Nanobody variants against an ABM domain-containing protein

The target was an ABM domain-containing protein from Actinomycetes, possibly a single domain of the full protein. Its binding site comprised a helical surface together with neighbouring loops and strands.

Target sequence: MSSANMFSVYGRMTALPGRRDELIALLHEGFRAGGDDGGLLTYSINTAPEDPDTIWLTQLWTDKEAHDATTRSEAVATVTQRLPPLLAKRPEGSYGHAVYVHGRTTA

Starting nanobody (VHH) sequence: EVQLVESGGGLVQPGRSLTLSCAASGFSVSDYNVGWYRQAPGKQRELVAAIDTRATYYADSVKGRFTISRDNAKNSIYLQMNSLRPEDTALYYCAATRLERLEFYWGQGTQVTVSS

All structures and binding outcomes were computed, and none was measured. Each design was built on and compared with the template, meaning the best design up to that point. Mutations were always in the nanobody, and both chains were numbered sequentially.

The first design carried L102I in CDR3, where leucine lay against target G93 and Y95. Predicted binding was essentially unchanged, and the template was kept. Isoleucine also reached target P91 and E92 and made a backbone hydrogen bond to Y95, but these additions brought no evident benefit.

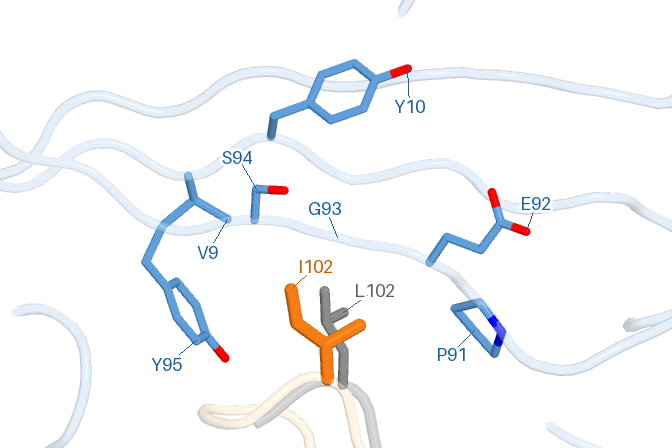
L102I is shown near target P91, E92, G93 and Y95, with the old side chain gray, the new one orange and target residues blue. These views use one predicted model apiece and draw its polar contacts as dashes; the text follows the consensus of the predictions, so the two can differ.

E100Q replaced a CDR3 glutamate that contacted target T71, formed a salt bridge with R72 and hydrogen-bonded through its backbone to Y95. Predicted binding was greatly reduced, and the complex could not be modelled reliably. Glutamine has a similar shape but no charge, suggesting that this template depended on the salt bridge.

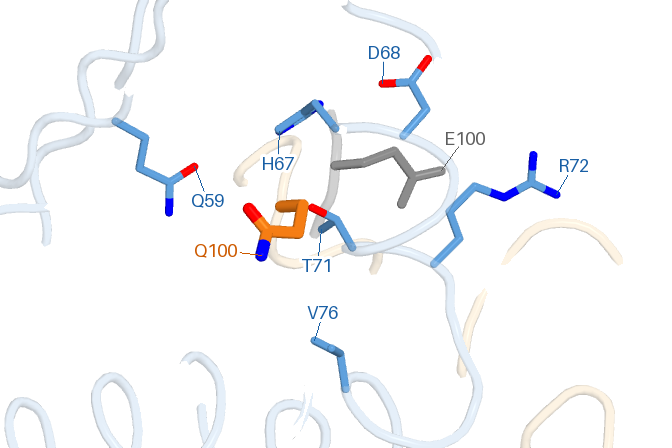
E100Q is overlaid on the earlier design's pose, near target D68, T71 and R72.

L102V shortened the side chain facing target G93 and Y95. The result was a large reduction in predicted binding, with no dependable bound structure. Valine may have been too short to fill the space over the target strand.

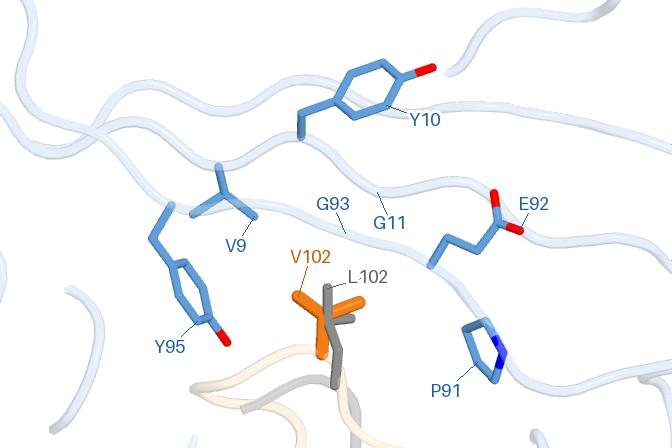
L102V is shown with target G11, G93 and Y95.

F104Y added a hydroxyl to the CDR3 ring that nestled among target L83, P84, L87 and P91. Predicted binding was reduced, and the nanobody's placement became uncertain. This nonpolar patch probably offered the hydroxyl no partner to compensate for lost water.

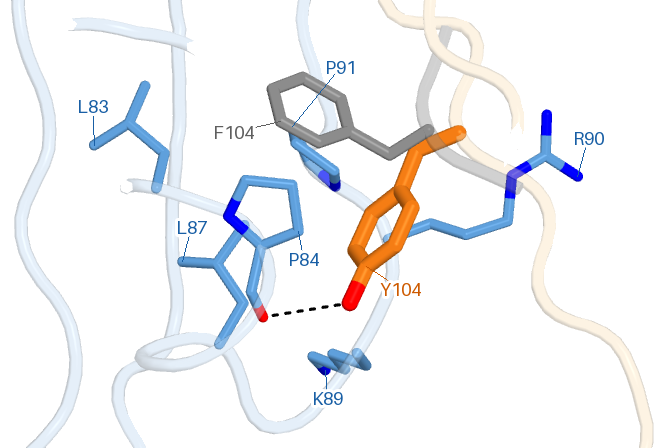
F104Y is shown among target L83, P84, L87 and P91.

The next design combined Y57L, at a CDR2 tyrosine touching target T78 and Q81, with E100H, at the glutamate paired with target R72. Predicted binding was sharply reduced, and no reliable complex emerged. Loss of the negative charge may have contributed, although the two effects could not be separated.

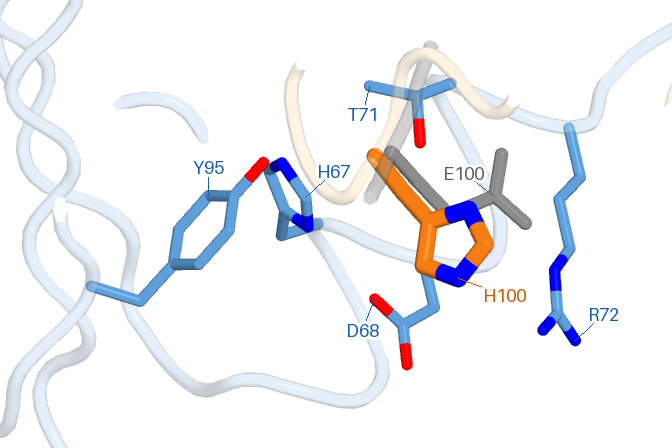
E100H is shown with target D68, T71, R72 and Y95.

L102M placed an unbranched side chain where leucine met target G93 and Y95. Predicted binding improved, and this design became the template. Methionine contacted target M13 and G93, with a backbone hydrogen bond to Y95. Its length and flexibility probably let it settle against a surface left open by glycine's lack of a side chain.

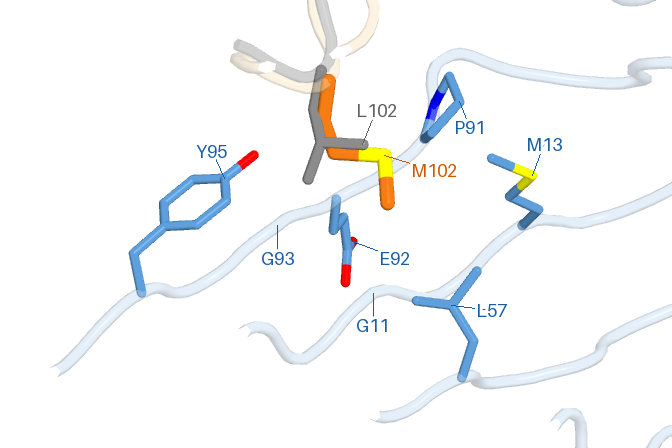
L102M is shown with target G11, M13, G93 and Y95.

D52L replaced a CDR2 aspartate that touched target A77 and lay near the similarly charged E74. This improved predicted binding, and the mutation joined L102M in the template. Leucine rested on target A77, T78 and Q81, while nanobody A50 lost contact with Q81. Relief of charge repulsion and better packing on the helix were both plausible causes.

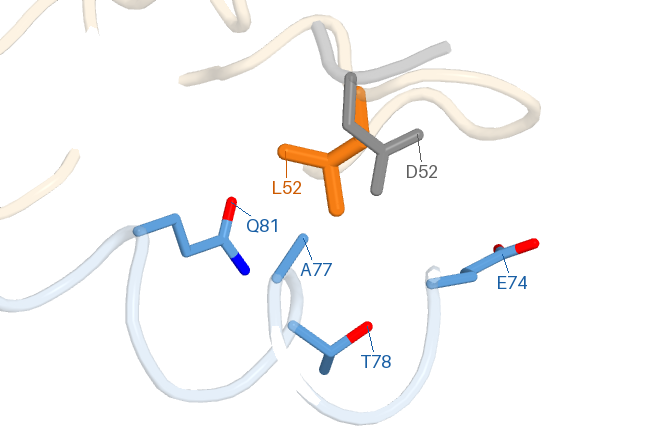
D52L is shown beside target E74, A77, T78 and Q81.

E100K reversed the charge of the glutamate, which now contacted target D68 and T71 as well as its partner R72. Predicted binding was greatly reduced, leaving no trustworthy model of the complex. Lysine probably turned attraction to the arginine into repulsion.

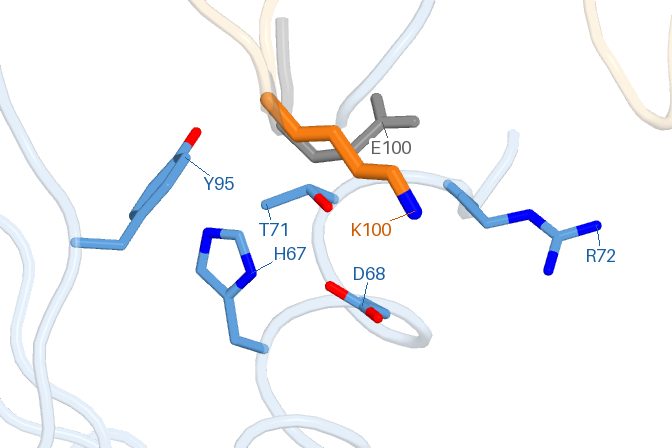
E100K is shown with target D68, T71 and R72.

M102F introduced a ring where the template's methionine lay on target G11, G93 and Y95. Predicted binding was reduced. Phenylalanine kept those contacts and added target V9, P91 and E92, so the contacts alone did not explain the loss. A rigid ring may have fitted less comfortably than a flexible chain.

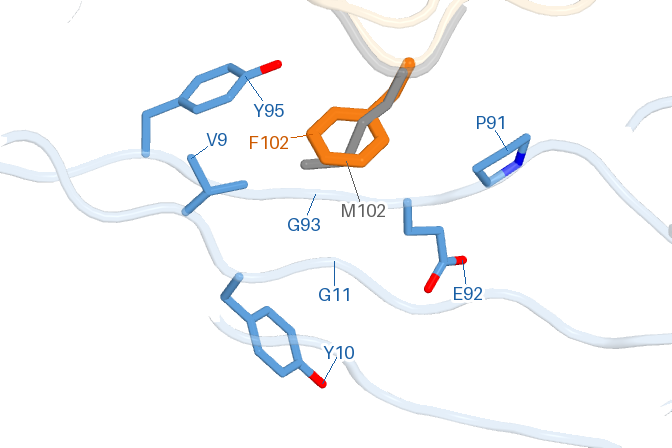
M102F is shown with target V9, G11, P91, G93 and Y95.

Y105L replaced the CDR3 tyrosine lying against target R90. A reduction in predicted binding followed. Leucine only grazed the arginine, suggesting that a broad aromatic face suited it better.

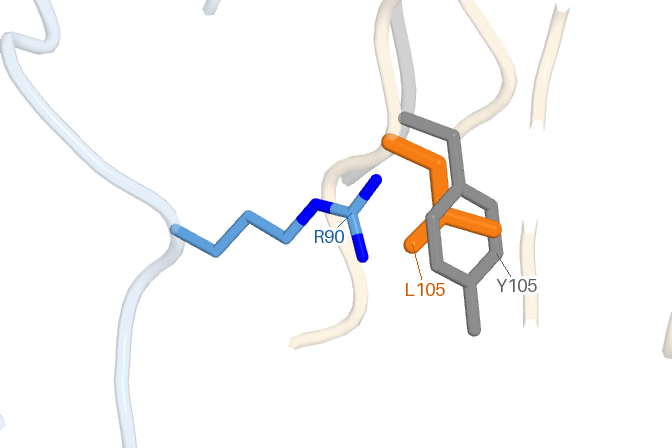
Y105L is shown beside target R90.

E100Q was then paired with R101Y, altering the partner of target R72 and an arginine that only brushed target Y95. Predicted binding was strongly reduced. Nanobody Q100 contacted target H67 and T71, and Y101 hydrogen-bonded to target K64, D68 and Y95. The salt bridge was lost, as was the contact of nanobody Y57 with target Q81. The new bonds apparently did not compensate, though neither mutation could be held solely responsible.

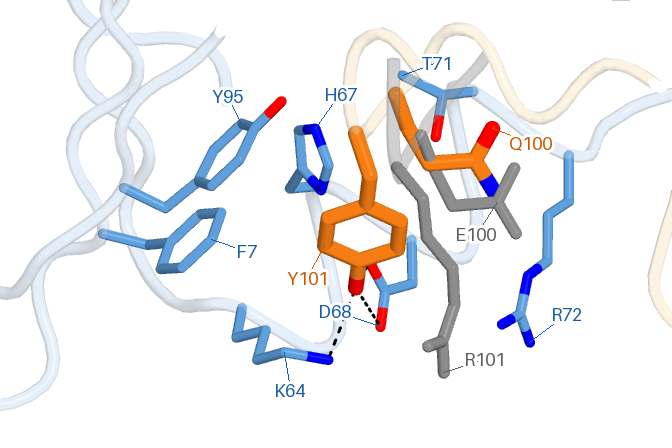
E100Q and R101Y are shown with target K64, H67, D68, R72 and Y95.

T97I changed a CDR3 threonine in marginal contact with target P84. Predicted binding stayed about the same, and the mutation was not retained. Isoleucine met the proline more fully, but that contact seemed to add little.

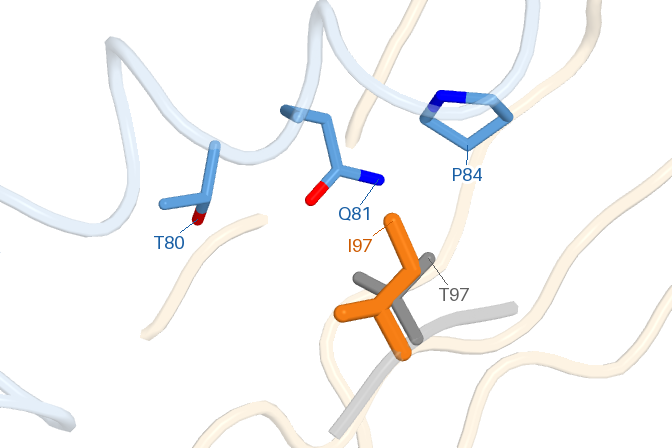
T97I is shown near target T80, Q81 and P84.

E100D and M102N together shortened the acid paired with target R72 and the side chain covering target G11, G93 and Y95. Predicted binding was greatly reduced. Aspartate kept only the backbone hydrogen bond to target Y95, while asparagine shifted to target P91 and E92, and several contacts elsewhere rearranged. Insufficient reach at either position could have accounted for the loss.

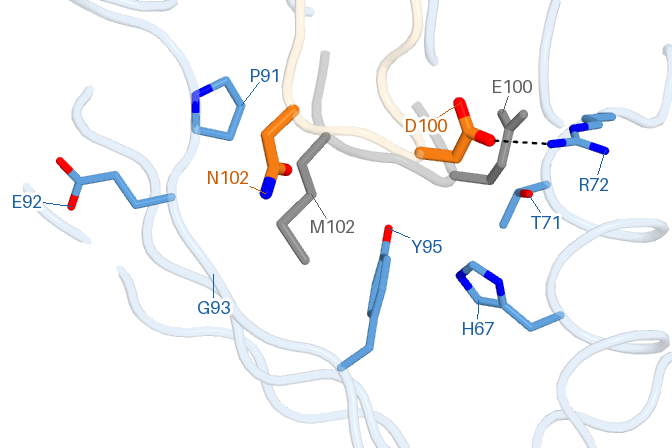
E100D and M102N are shown with target R72, P91, E92 and Y95.

A55S and Y57N were combined in CDR2, where alanine scarcely reached target E74 and tyrosine leaned on target Q81. Predicted binding improved, and both mutations entered the template. Serine hydrogen-bonded to E74 and asparagine to Q81. Small polar groups probably suited these polar helix residues, although neither mutation was tested alone.

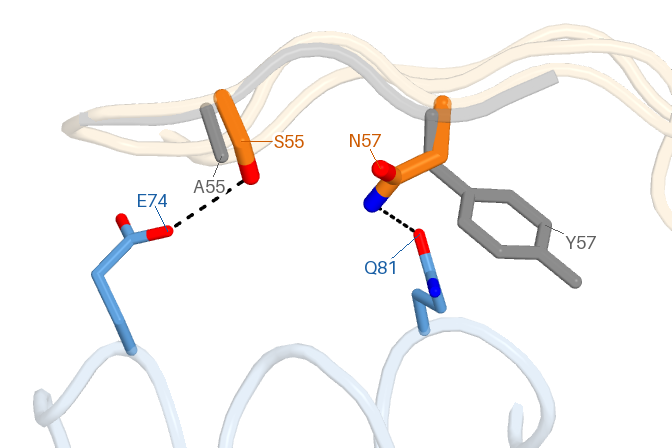
A55S and Y57N are shown with target E74 and Q81.

M102R put a long, charged side chain in place of the methionine on target G11, G93 and Y95. Predicted binding showed no clear change, so methionine stayed. Arginine hydrogen-bonded to the backbone of target Y10, E92, G93 and S94, while nanobody Y105 lost its contact with target R90. That loss and the cost of partly burying a charge may have offset the new bonds.

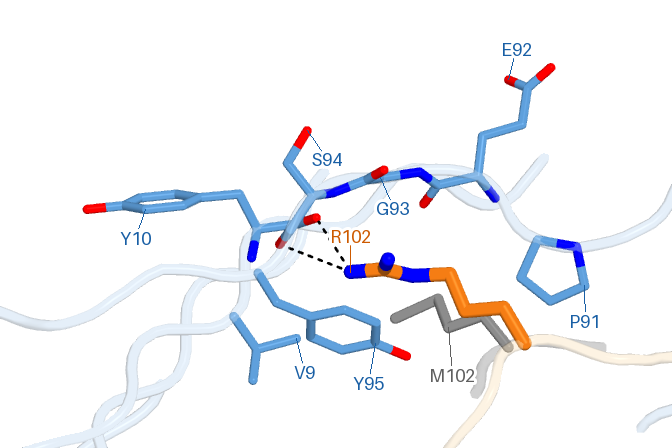
M102R is shown with target Y10, E92, G93, S94 and Y95.

D31N, at a CDR1 residue with no consistent target contact, was combined with E100Q, at the glutamate touching target D68 and T71 and paired with R72. Predicted binding was about unchanged, and the template was kept. N31 likewise made no consistent contact, while Q100 touched target T71 and formed a backbone hydrogen bond to Y95. The improved contacts elsewhere may have made the salt bridge dispensable, but a contribution from D31N could not be excluded.

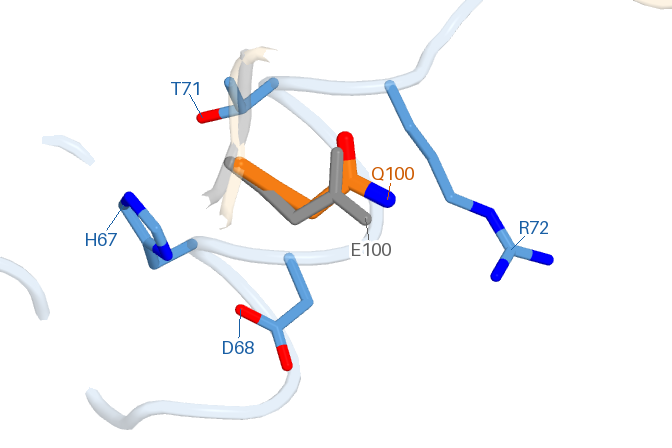
E100Q is shown with target H67, D68, T71 and R72.

The best design overall carried D52L, A55S, Y57N and L102M. Its predicted binding was greatly improved over the start, and its interface was modelled with confidence.

Final nanobody sequence: EVQLVESGGGLVQPGRSLTLSCAASGFSVSDYNVGWYRQAPGKQRELVAAILTRSTNYADSVKGRFTISRDNAKNSIYLQMNSLRPEDTALYYCAATRLERMEFYWGQGTQVTVSS

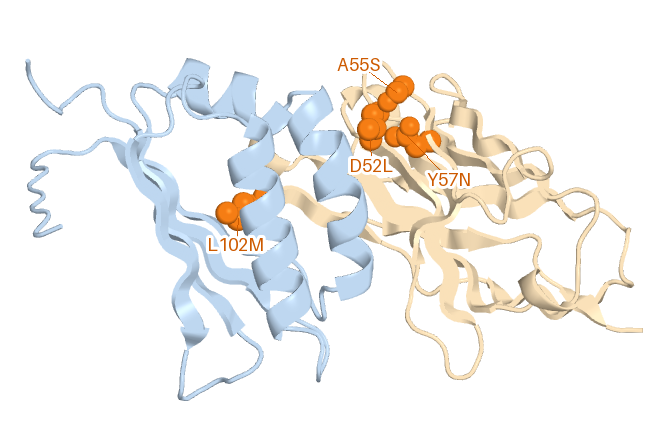
The whole final complex is shown with the target pale blue, the nanobody pale orange and side chains differing from the start as orange spheres.

In CDR3, the predictions favored phenylalanine at 104 on the nonpolar patch of target L83, P84, L87 and P91, and tyrosine at 105 against target R90. Position 102 did best with a long, flexible side chain over target G93 and Y95, with methionine and arginine performing comparably. Glutamate at 100, paired with target R72, was the safest choice, although glutamine was tolerated alongside D31N in the final template. In CDR2, the predictions favored leucine at 52 against the target helix, and the combination of serine at 55 and asparagine at 57 for hydrogen bonds to target E74 and Q81. Nanobody L99 and framework residues Y37, Q44, R45 and W106 also supported the modelled interface but were not varied.

The predictions argued against an acid near target E74, a positive charge facing target R72, a hydroxyl on the ring at 104, and a short or rigid aromatic side chain at 102. Additional contacts did not by themselves improve predicted binding, and the reach, flexibility and charge of each side chain appeared to matter more.